# Side-chain substitutions in a minibinder directed at a SPOR domain

The surface covered by the binder was built from β-strands, the loops adjoining them and parts of the flanking helices, and it mixed basic side chains with hydrophobic and acidic ones. It belonged to a SPOR domain-containing protein from Azospirillum sp. TSO22-1, and the binder was a helical miniprotein of 93 residues. Nothing was measured at the bench; all structures and effects on binding were computed.

Target sequence: MPQPPAAEPAAKAEPAAGGVQAQIGTYVSDARAAAEWERLKKRLSPVLDSYDPLYVPQTRSTDGRTLWLVRVGSFASRDEATRFCDEVKAKGHPDCKPILRP

Starting binder sequence: DLYYFYYLFRRDGYSEEIARLLLRNFRRYLRRRGGAQGEEELLDAFYTFFPNVIEHAEEEGADEAYYEYILRENDFSDEEIEQFLRYLRQQQQ

Predicted complex (target, then binder):
Amino acid sequence: MPQPPAAEPAAKAEPAAGGVQAQIGTYVSDARAAAEWERLKKRLSPVLDSYDPLYVPQTRSTDGRTLWLVRVGSFASRDEATRFCDEVKAKGHPDCKPILRP
Amino acid sequence: DLYYFYYLFRRDGYSEEIARLLLRNFRRYLRRRGGAQGEEELLDAFYTFFPNVIEHAEEEGADEAYYEYILRENDFSDEEIEQFLRYLRQQQQ
Repeated sequence: MPQPPAAEPAAKAEPAAGGVQAQIGTYVSDARAAAEWERLKKRLSPVLDSYDPLYVPQTRSTDGRTLWLVRVGSFASRDEATRFCDEVKAKGHPDCKPILRP
Repeated sequence: DLYYFYYLFRRDGYSEEIARLLLRNFRRYLRRRGGAQGEEELLDAFYTFFPNVIEHAEEEGADEAYYEYILRENDFSDEEIEQFLRYLRQQQQ
């Protein structure tokens, strides 16, 4: 029985302090997003230890598929988010990008 | 196998030339990350690497320097970056 509905949607994107975030993954379900966050927290220790995940649903206009973005933040600038992403990539996770307008 | 993603690029509105360029770079990305185990992980990789990076940059209204930076961070070659930027200039008219 697939089809876990999003009985409780992830927090909607709200203005974050500082305004800049880093996106470390995009997943086809909220369950996968949460599971991958827990794996990454352990594999990238301690880079993620001081951050809480933000799970953002995003529905594509082209095909109606809902994706689940995993973001962290806030950062005071793009440079700070970039340095965070450099650390994430150095630990072996290549999927990190700054998000300037969350 | 990966031809399905060429179709997805075409459905997203990319020309045949750009869709082939993106597919080539998606293959390179997959090798760099160690592949994907099953359909769900493959789709995660696709939606992490290509559409969200490019679509978000377009939403930001980013200049060409930002596009060049993002493409270079995703291992596009200089020639591929110029090809993609040329395409973007044509779409912005």

In the starting model, binder helix 3 supplied most of the interface, with additional contacts from helices 1, 2 and 4. Each mutant was made from, and compared with, the parent sequence, meaning the best design up to that point. All mutations were in the binder.

1. The mutant carrying E to K at position 40 was predicted to lose affinity for the target. In the parent, this helix 3 glutamate rested against target R32. The mutant could not be placed reliably on the target, so its contacts were unknown, but repulsion between lysine and arginine was a plausible cause.

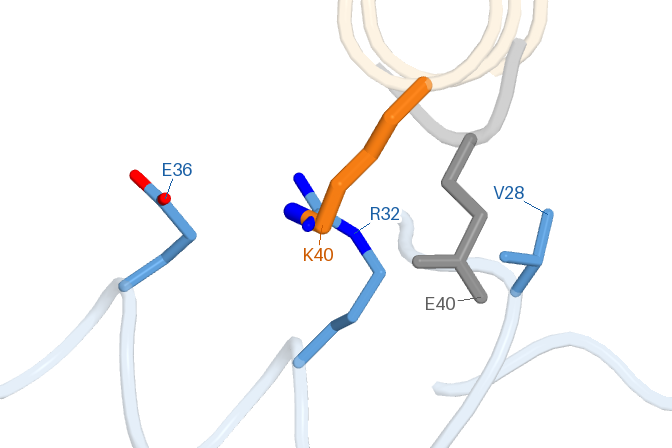
E to K at position 40, overlaid on the parent's pose, with the old side chain in gray, the new in orange, and target V28, R32 and E36 in blue. The close-ups each come from a single predicted structure, whose polar contacts are dashed; only those that persist from model to model count as bonds in the text.

2. Between the parent sequence and the mutant with Y to Q at position 29, the better predicted binder was the parent. From helix 2, Y29 had both packed against target D95 and hydrogen-bonded to it. No dependable complex emerged for the mutant. Glutamine can also donate hydrogen bonds, which suggested that the reach or surface of the ring mattered.

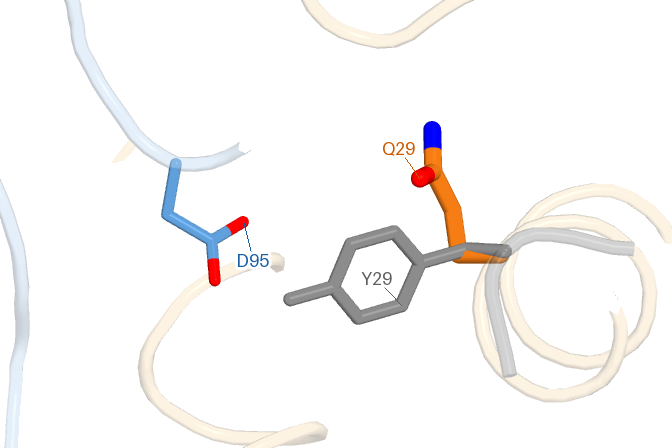
Y to Q at position 29, beside target D95.

3. With D to T at position 12 and Y to N at position 47 in place, the binder underperformed the parent sequence in the prediction. D12, in helix 1, had formed a salt bridge with target R60, while Y47, in helix 3, had lain against target V28, R60, R65 and L67. The mutant's binding mode was uncertain, and the lost charge, the lost ring or both could have been responsible.

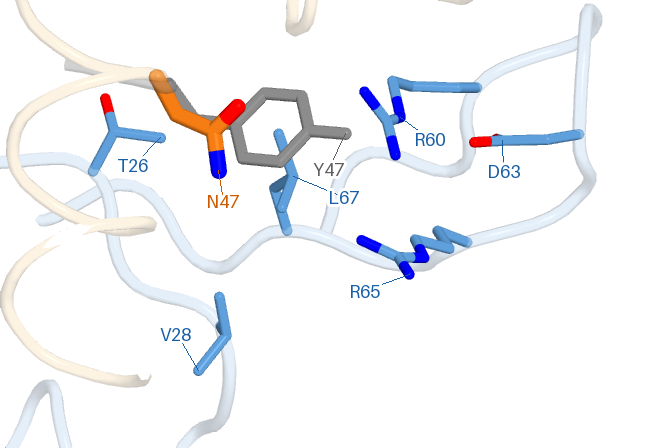
Y to N at position 47, among target V28, R60, R65 and L67.

4. After D to P at position 12 and V to A at position 53, the binder was expected to bind more loosely. Proline could not reproduce the salt bridge to target R60 and may have distorted helix 1, whereas V53 had only grazed target K97. The mutant had no convincing placement, and neither mutation could be singled out.

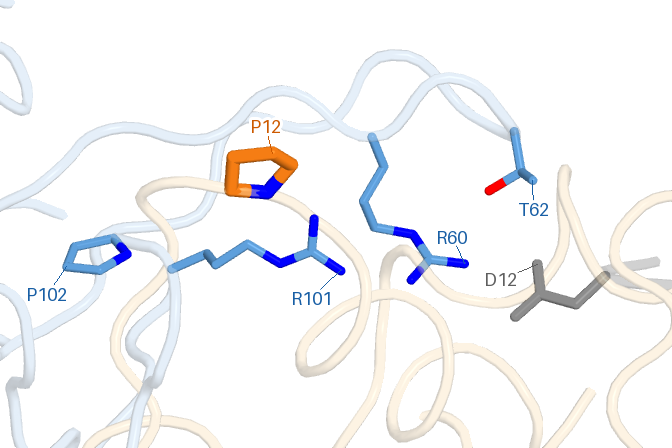
D to P at position 12, overlaid on the parent's pose near target R60, T62, R101 and P102.

5. There was reason to expect that E to L at position 40, with Y to H at position 47, made binding weaker. The first removed the negative charge beside target R32, and the second offered a smaller, more polar ring to the patch around target V28 and L67. Either might have hurt, but the complex was too uncertain to show new contacts.

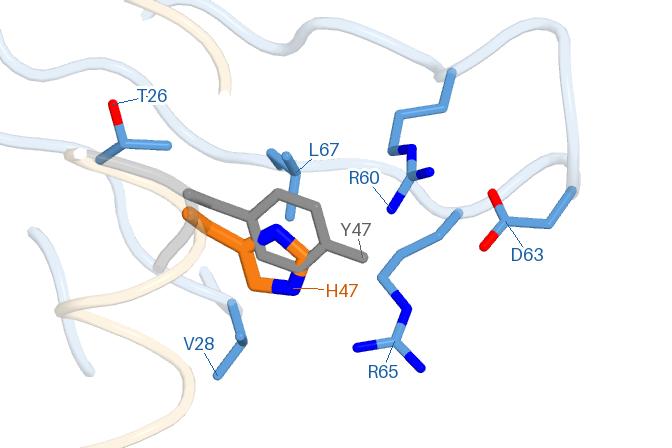
Y to H at position 47, with target V28, R60, R65 and L67.

6. The mutant combining R to Y at position 11 with Y to E at position 69 was predicted to keep roughly the parent's affinity. The salt bridge from R11 to target D63 gave way to a marginal contact with target T62, and neither residue at position 69 engaged the target steadily. Binder E73 also lost its salt bridge to target K89, so these ion pairs appeared dispensable here. The starting sequence remained the parent.

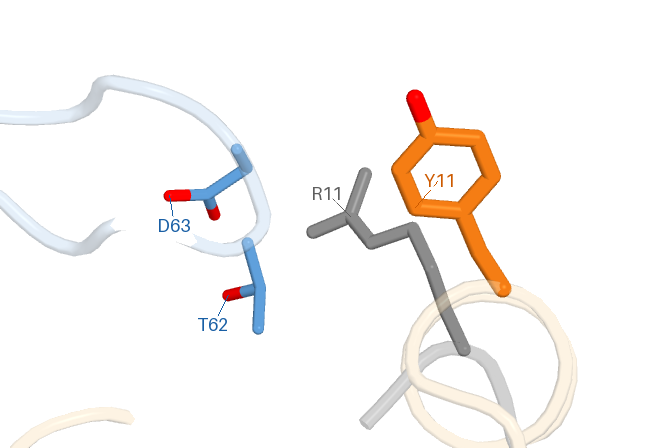
R to Y at position 11, near target T62 and D63.

7. Of the parent sequence and the mutant with T to N at position 48 and E to D at position 73, the better modelled binder was the mutant. N48 preserved threonine's hydrogen bond to the backbone of target T26 and its contact with target D95, and added packing against target G25 and T26. D73, in helix 4, kept the salt bridge to target K89 and now packed against it too. A closer fit at either site could have explained the gain, and both mutations were carried forward.

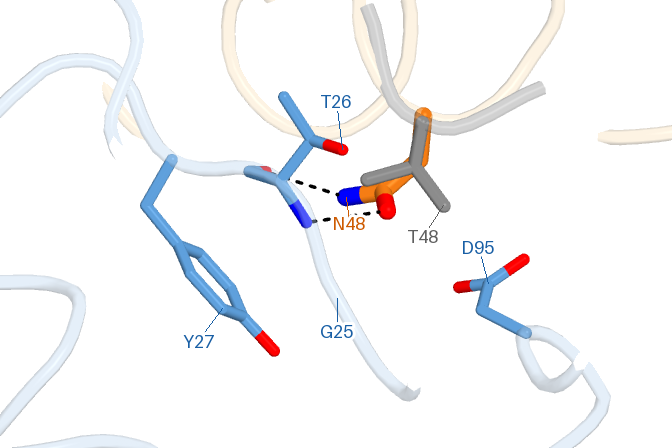
T to N at position 48, with target G25, T26, Y27 and D95.

8. With P to Y at position 51 and E to Q at position 60, the binder was computed to outperform the parent sequence. P51 had scarcely reached target R60, whereas tyrosine lay against target R60, L67 and L69. Position 60 exchanged packing against target R101 for a backbone hydrogen bond with it. Binder R33 also met target P94, and binder N52 gained a backbone hydrogen bond with target K97. Added burial and the removal of a proline from helix 3 may have helped, although neither mutation was tested alone. Both entered the parent sequence.

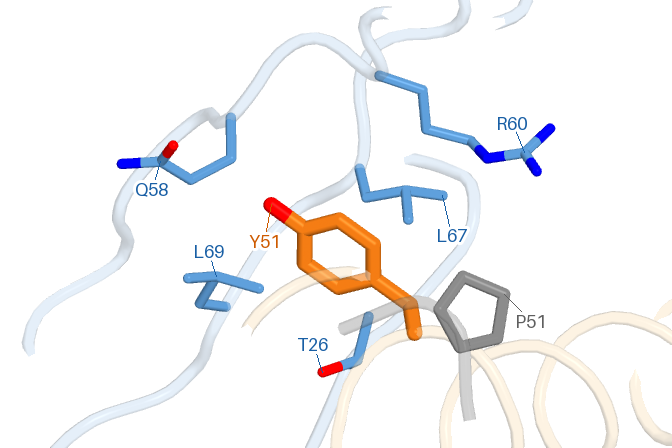
P to Y at position 51, with target R60, L67 and L69.

9. After N to S at position 48 and Y to W at position 51, the binder was predicted to bind much as before. Serine held the hydrogen bond to the target T26 backbone but gave up asparagine's packing, while tryptophan settled against target Q23, T26, L69 and K97. Binder N52 switched its hydrogen bonding from target Q23 and T26 to target D95. Gains and losses may have cancelled, and neither mutation was kept.

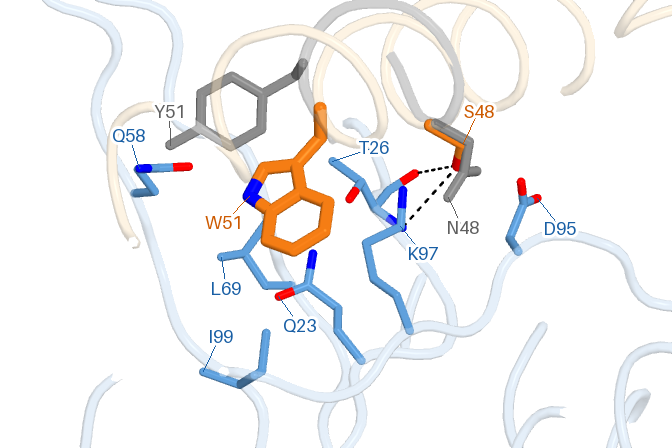
Y to W at position 51 and N to S at position 48, with target Q23, T26, L69, D95 and K97.

10. There was reason to expect that E to K at position 40, now made in the current parent, left binding far weaker. Lysine lay against target R32 as glutamate had, which pointed to like charges being forced together. Elsewhere, binder N52 lost its hydrogen bonds to target Q23 and T26, and new contacts, including a salt bridge from binder R33 to target D95, evidently did not compensate.

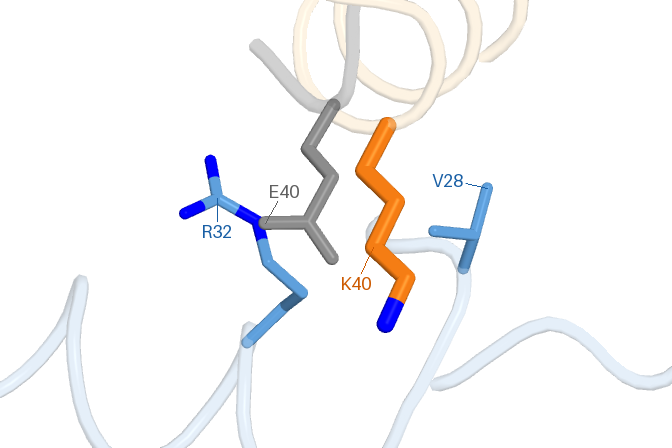
E to K at position 40, beside target V28 and R32.

11. The mutant with E to Q at position 40 and E to K at position 41 was predicted to lose affinity. Q40 still packed against target R32, and position 41 only brushed that arginine, before and after. With these contacts unchanged, the likeliest explanation was electrostatic: an acidic stretch facing a basic residue had become positive.

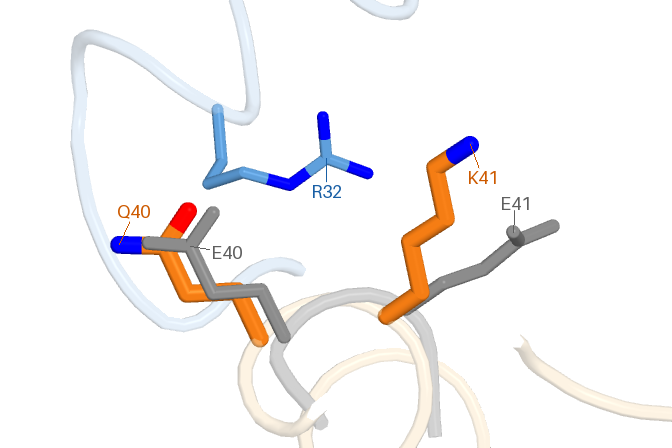
E to Q at position 40 and E to K at position 41, beside target R32.

12. Between the parent sequence and the mutant with L to I at position 43 and D to E at position 44, neither was clearly the better predicted binder. Position 43 stayed at the margin of target V28. Like aspartate, E44 packed against target Y27, hydrogen-bonded to the target V28 backbone and formed a salt bridge with target R32. The site seemed to accept either length of acid, and the parent was retained.

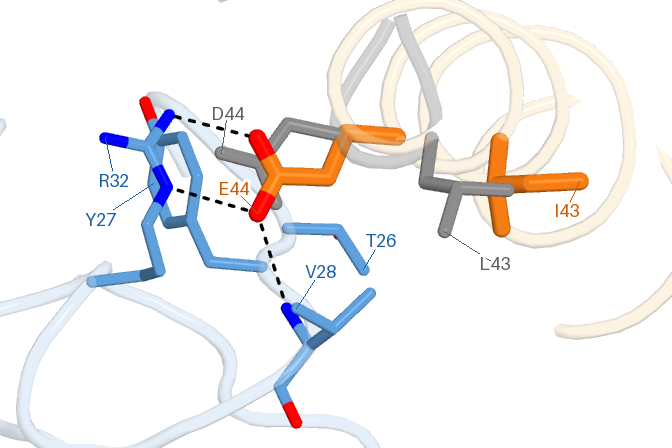
D to E at position 44 and L to I at position 43, with target T26, Y27, V28 and R32.

13. With N to H at position 48 and H to M at position 56 in place, the modelled binder fell short of the parent sequence. H48 hydrogen-bonded to target D95 but lost the contact with target G25 and the bond to the target T26 backbone. M56 packed against target I99, where histidine had only skimmed target R71 and K97. The lost backbone bond was a plausible cause, though position 56 may have contributed.

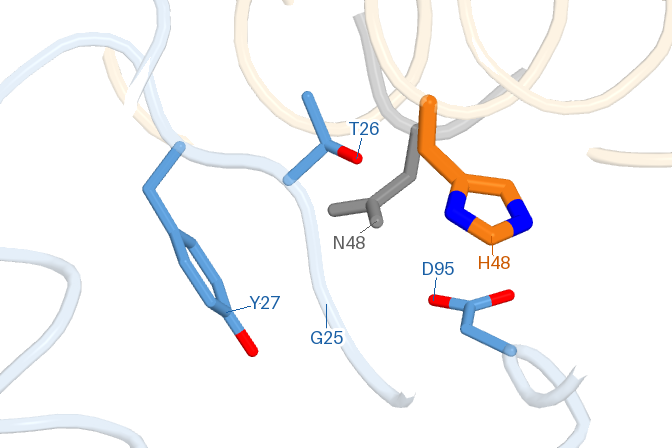
N to H at position 48, with target G25, T26, Y27 and D95.

14. After Y to L at position 47 and D to L at position 63, the binder was expected to bind far more loosely. Y47 had covered target V28, R60, R65 and L67 and hydrogen-bonded to R65, whereas the binder's D63, in a loop, had no lasting contact. The mutant could not be positioned with confidence. Loss of the ring was the more obvious suspect, but an effect of leucine on the loop could not be excluded.

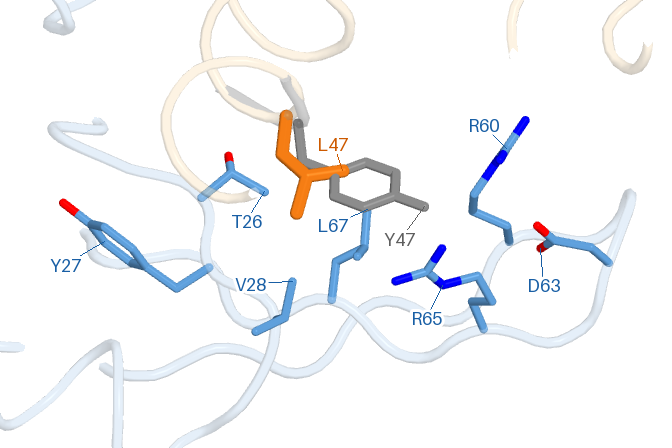
Y to L at position 47, among target V28, R60, R65 and L67.

15. The calculations gave reason to expect weaker binding from N to M at position 48 together with E to A at position 55. Methionine touched target Y27 and D95 but made no bond to the target T26 backbone. Alanine gave up the salt bridge to target R60 and the hydrogen bond to target T62. Both sites thus lost polar interactions, and their shares of the decline could not be separated.

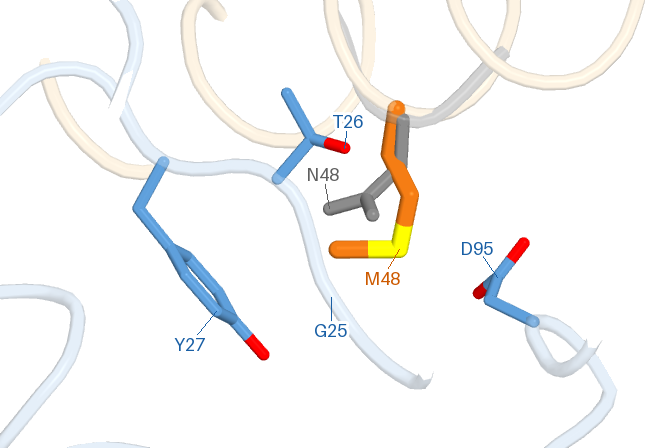
N to M at position 48, with target G25, T26, Y27 and D95.

16. The mutant with D to Q at position 44 was predicted to lose affinity for the target. Glutamine merely rested against target V28, without aspartate's salt bridge to target R32, bond to the V28 backbone or packing against target Y27. Binder E40 also lost touch with target R32. Because the similarly sized glutamate had been tolerated, the missing charge was the probable cause.

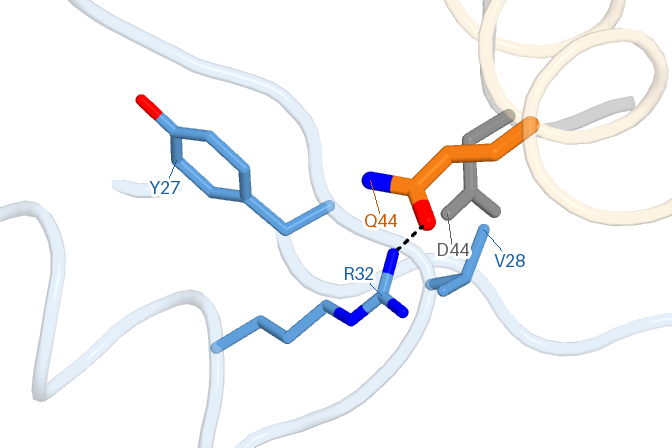
D to Q at position 44, with the parent overlaid on the mutant's pose beside target Y27, V28 and R32.

17. Of the parent sequence and the mutant with Y to F at position 47, neither was computed to bind appreciably better. Phenylalanine kept the packing against target V28, R60, R65 and L67 and lost only the hydrogen bond to R65. This implied that the ring mattered more than its hydroxyl. The parent kept its tyrosine.

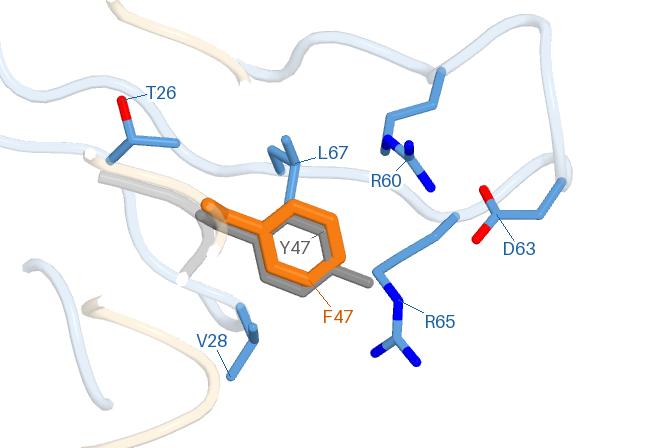
Y to F at position 47, among target V28, R60, R65 and L67.

18. With I to H at position 70 in place, the binder was predicted to outperform the parent sequence by a wide margin. Isoleucine, in helix 4, had simply packed against target K97; histidine kept that contact and hydrogen-bonded to target E8 and K97. The binder also shifted on the surface. Its Y51 moved from target L67 and L69 to Q23 and K97, its N52 bonded to target D95, and its D12 lost the salt bridge to target R60. The gain may therefore have reflected both the new bonds and the new placement. The mutation was kept.

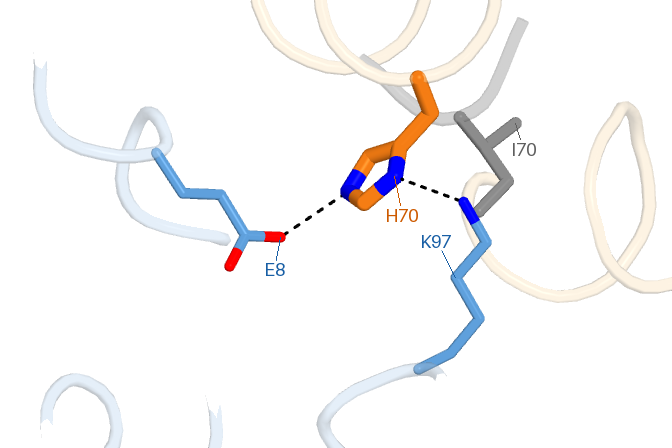
I to H at position 70, with target E8 and K97.

The best design overall was mutant 18, which was predicted to bind far better than the starting sequence. It carried T to N at position 48, P to Y at position 51, E to Q at position 60, I to H at position 70 and E to D at position 73.

Final binder sequence: DLYYFYYLFRRDGYSEEIARLLLRNFRRYLRRRGGAQGEEELLDAFYNFFYNVIEHAEEQGADEAYYEYHLRDNDFSDEEIEQFLRYLRQQQQ

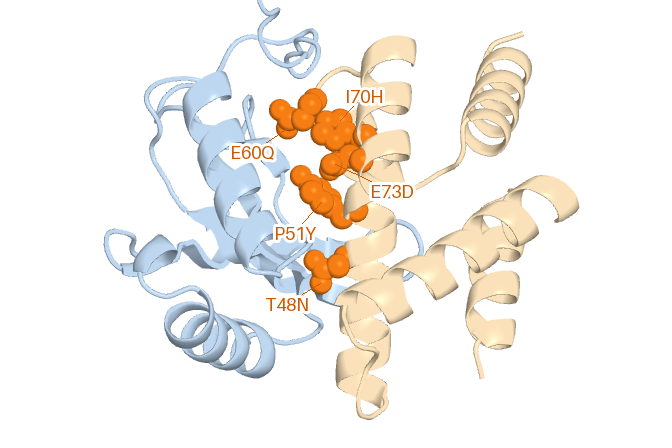
The final complex, with the target in pale blue, the binder in pale orange and the side chains that differ from the start as orange spheres.

In the confidently modelled final complex, helix 3 remained the core of the interface. Binder Q60, G61 and helix 4 also engaged the target's N-terminal loop between E8 and K12, while binder D73 formed salt bridges with target K89 and K97.

Taken together, the predictions favored acidic residues at binder positions 40 and 44, facing target R32, and tyrosine or phenylalanine at position 47, over target V28 and L67. They favored tyrosine at position 29 against target D95, a small polar side chain at position 48 able to bond to the target T26 backbone, and a hydrogen-bonding histidine at position 70. Support for an aromatic residue at position 51, glutamate at 55, glutamine at 60 and aspartate at 73 came only from paired mutations. The clearest things to avoid were a positive charge at position 40, loss of the charge at 44 and loss of the ring at 29. With less certainty, the predictions also disfavored smaller or aliphatic side chains at position 47 and bulky ones at 48.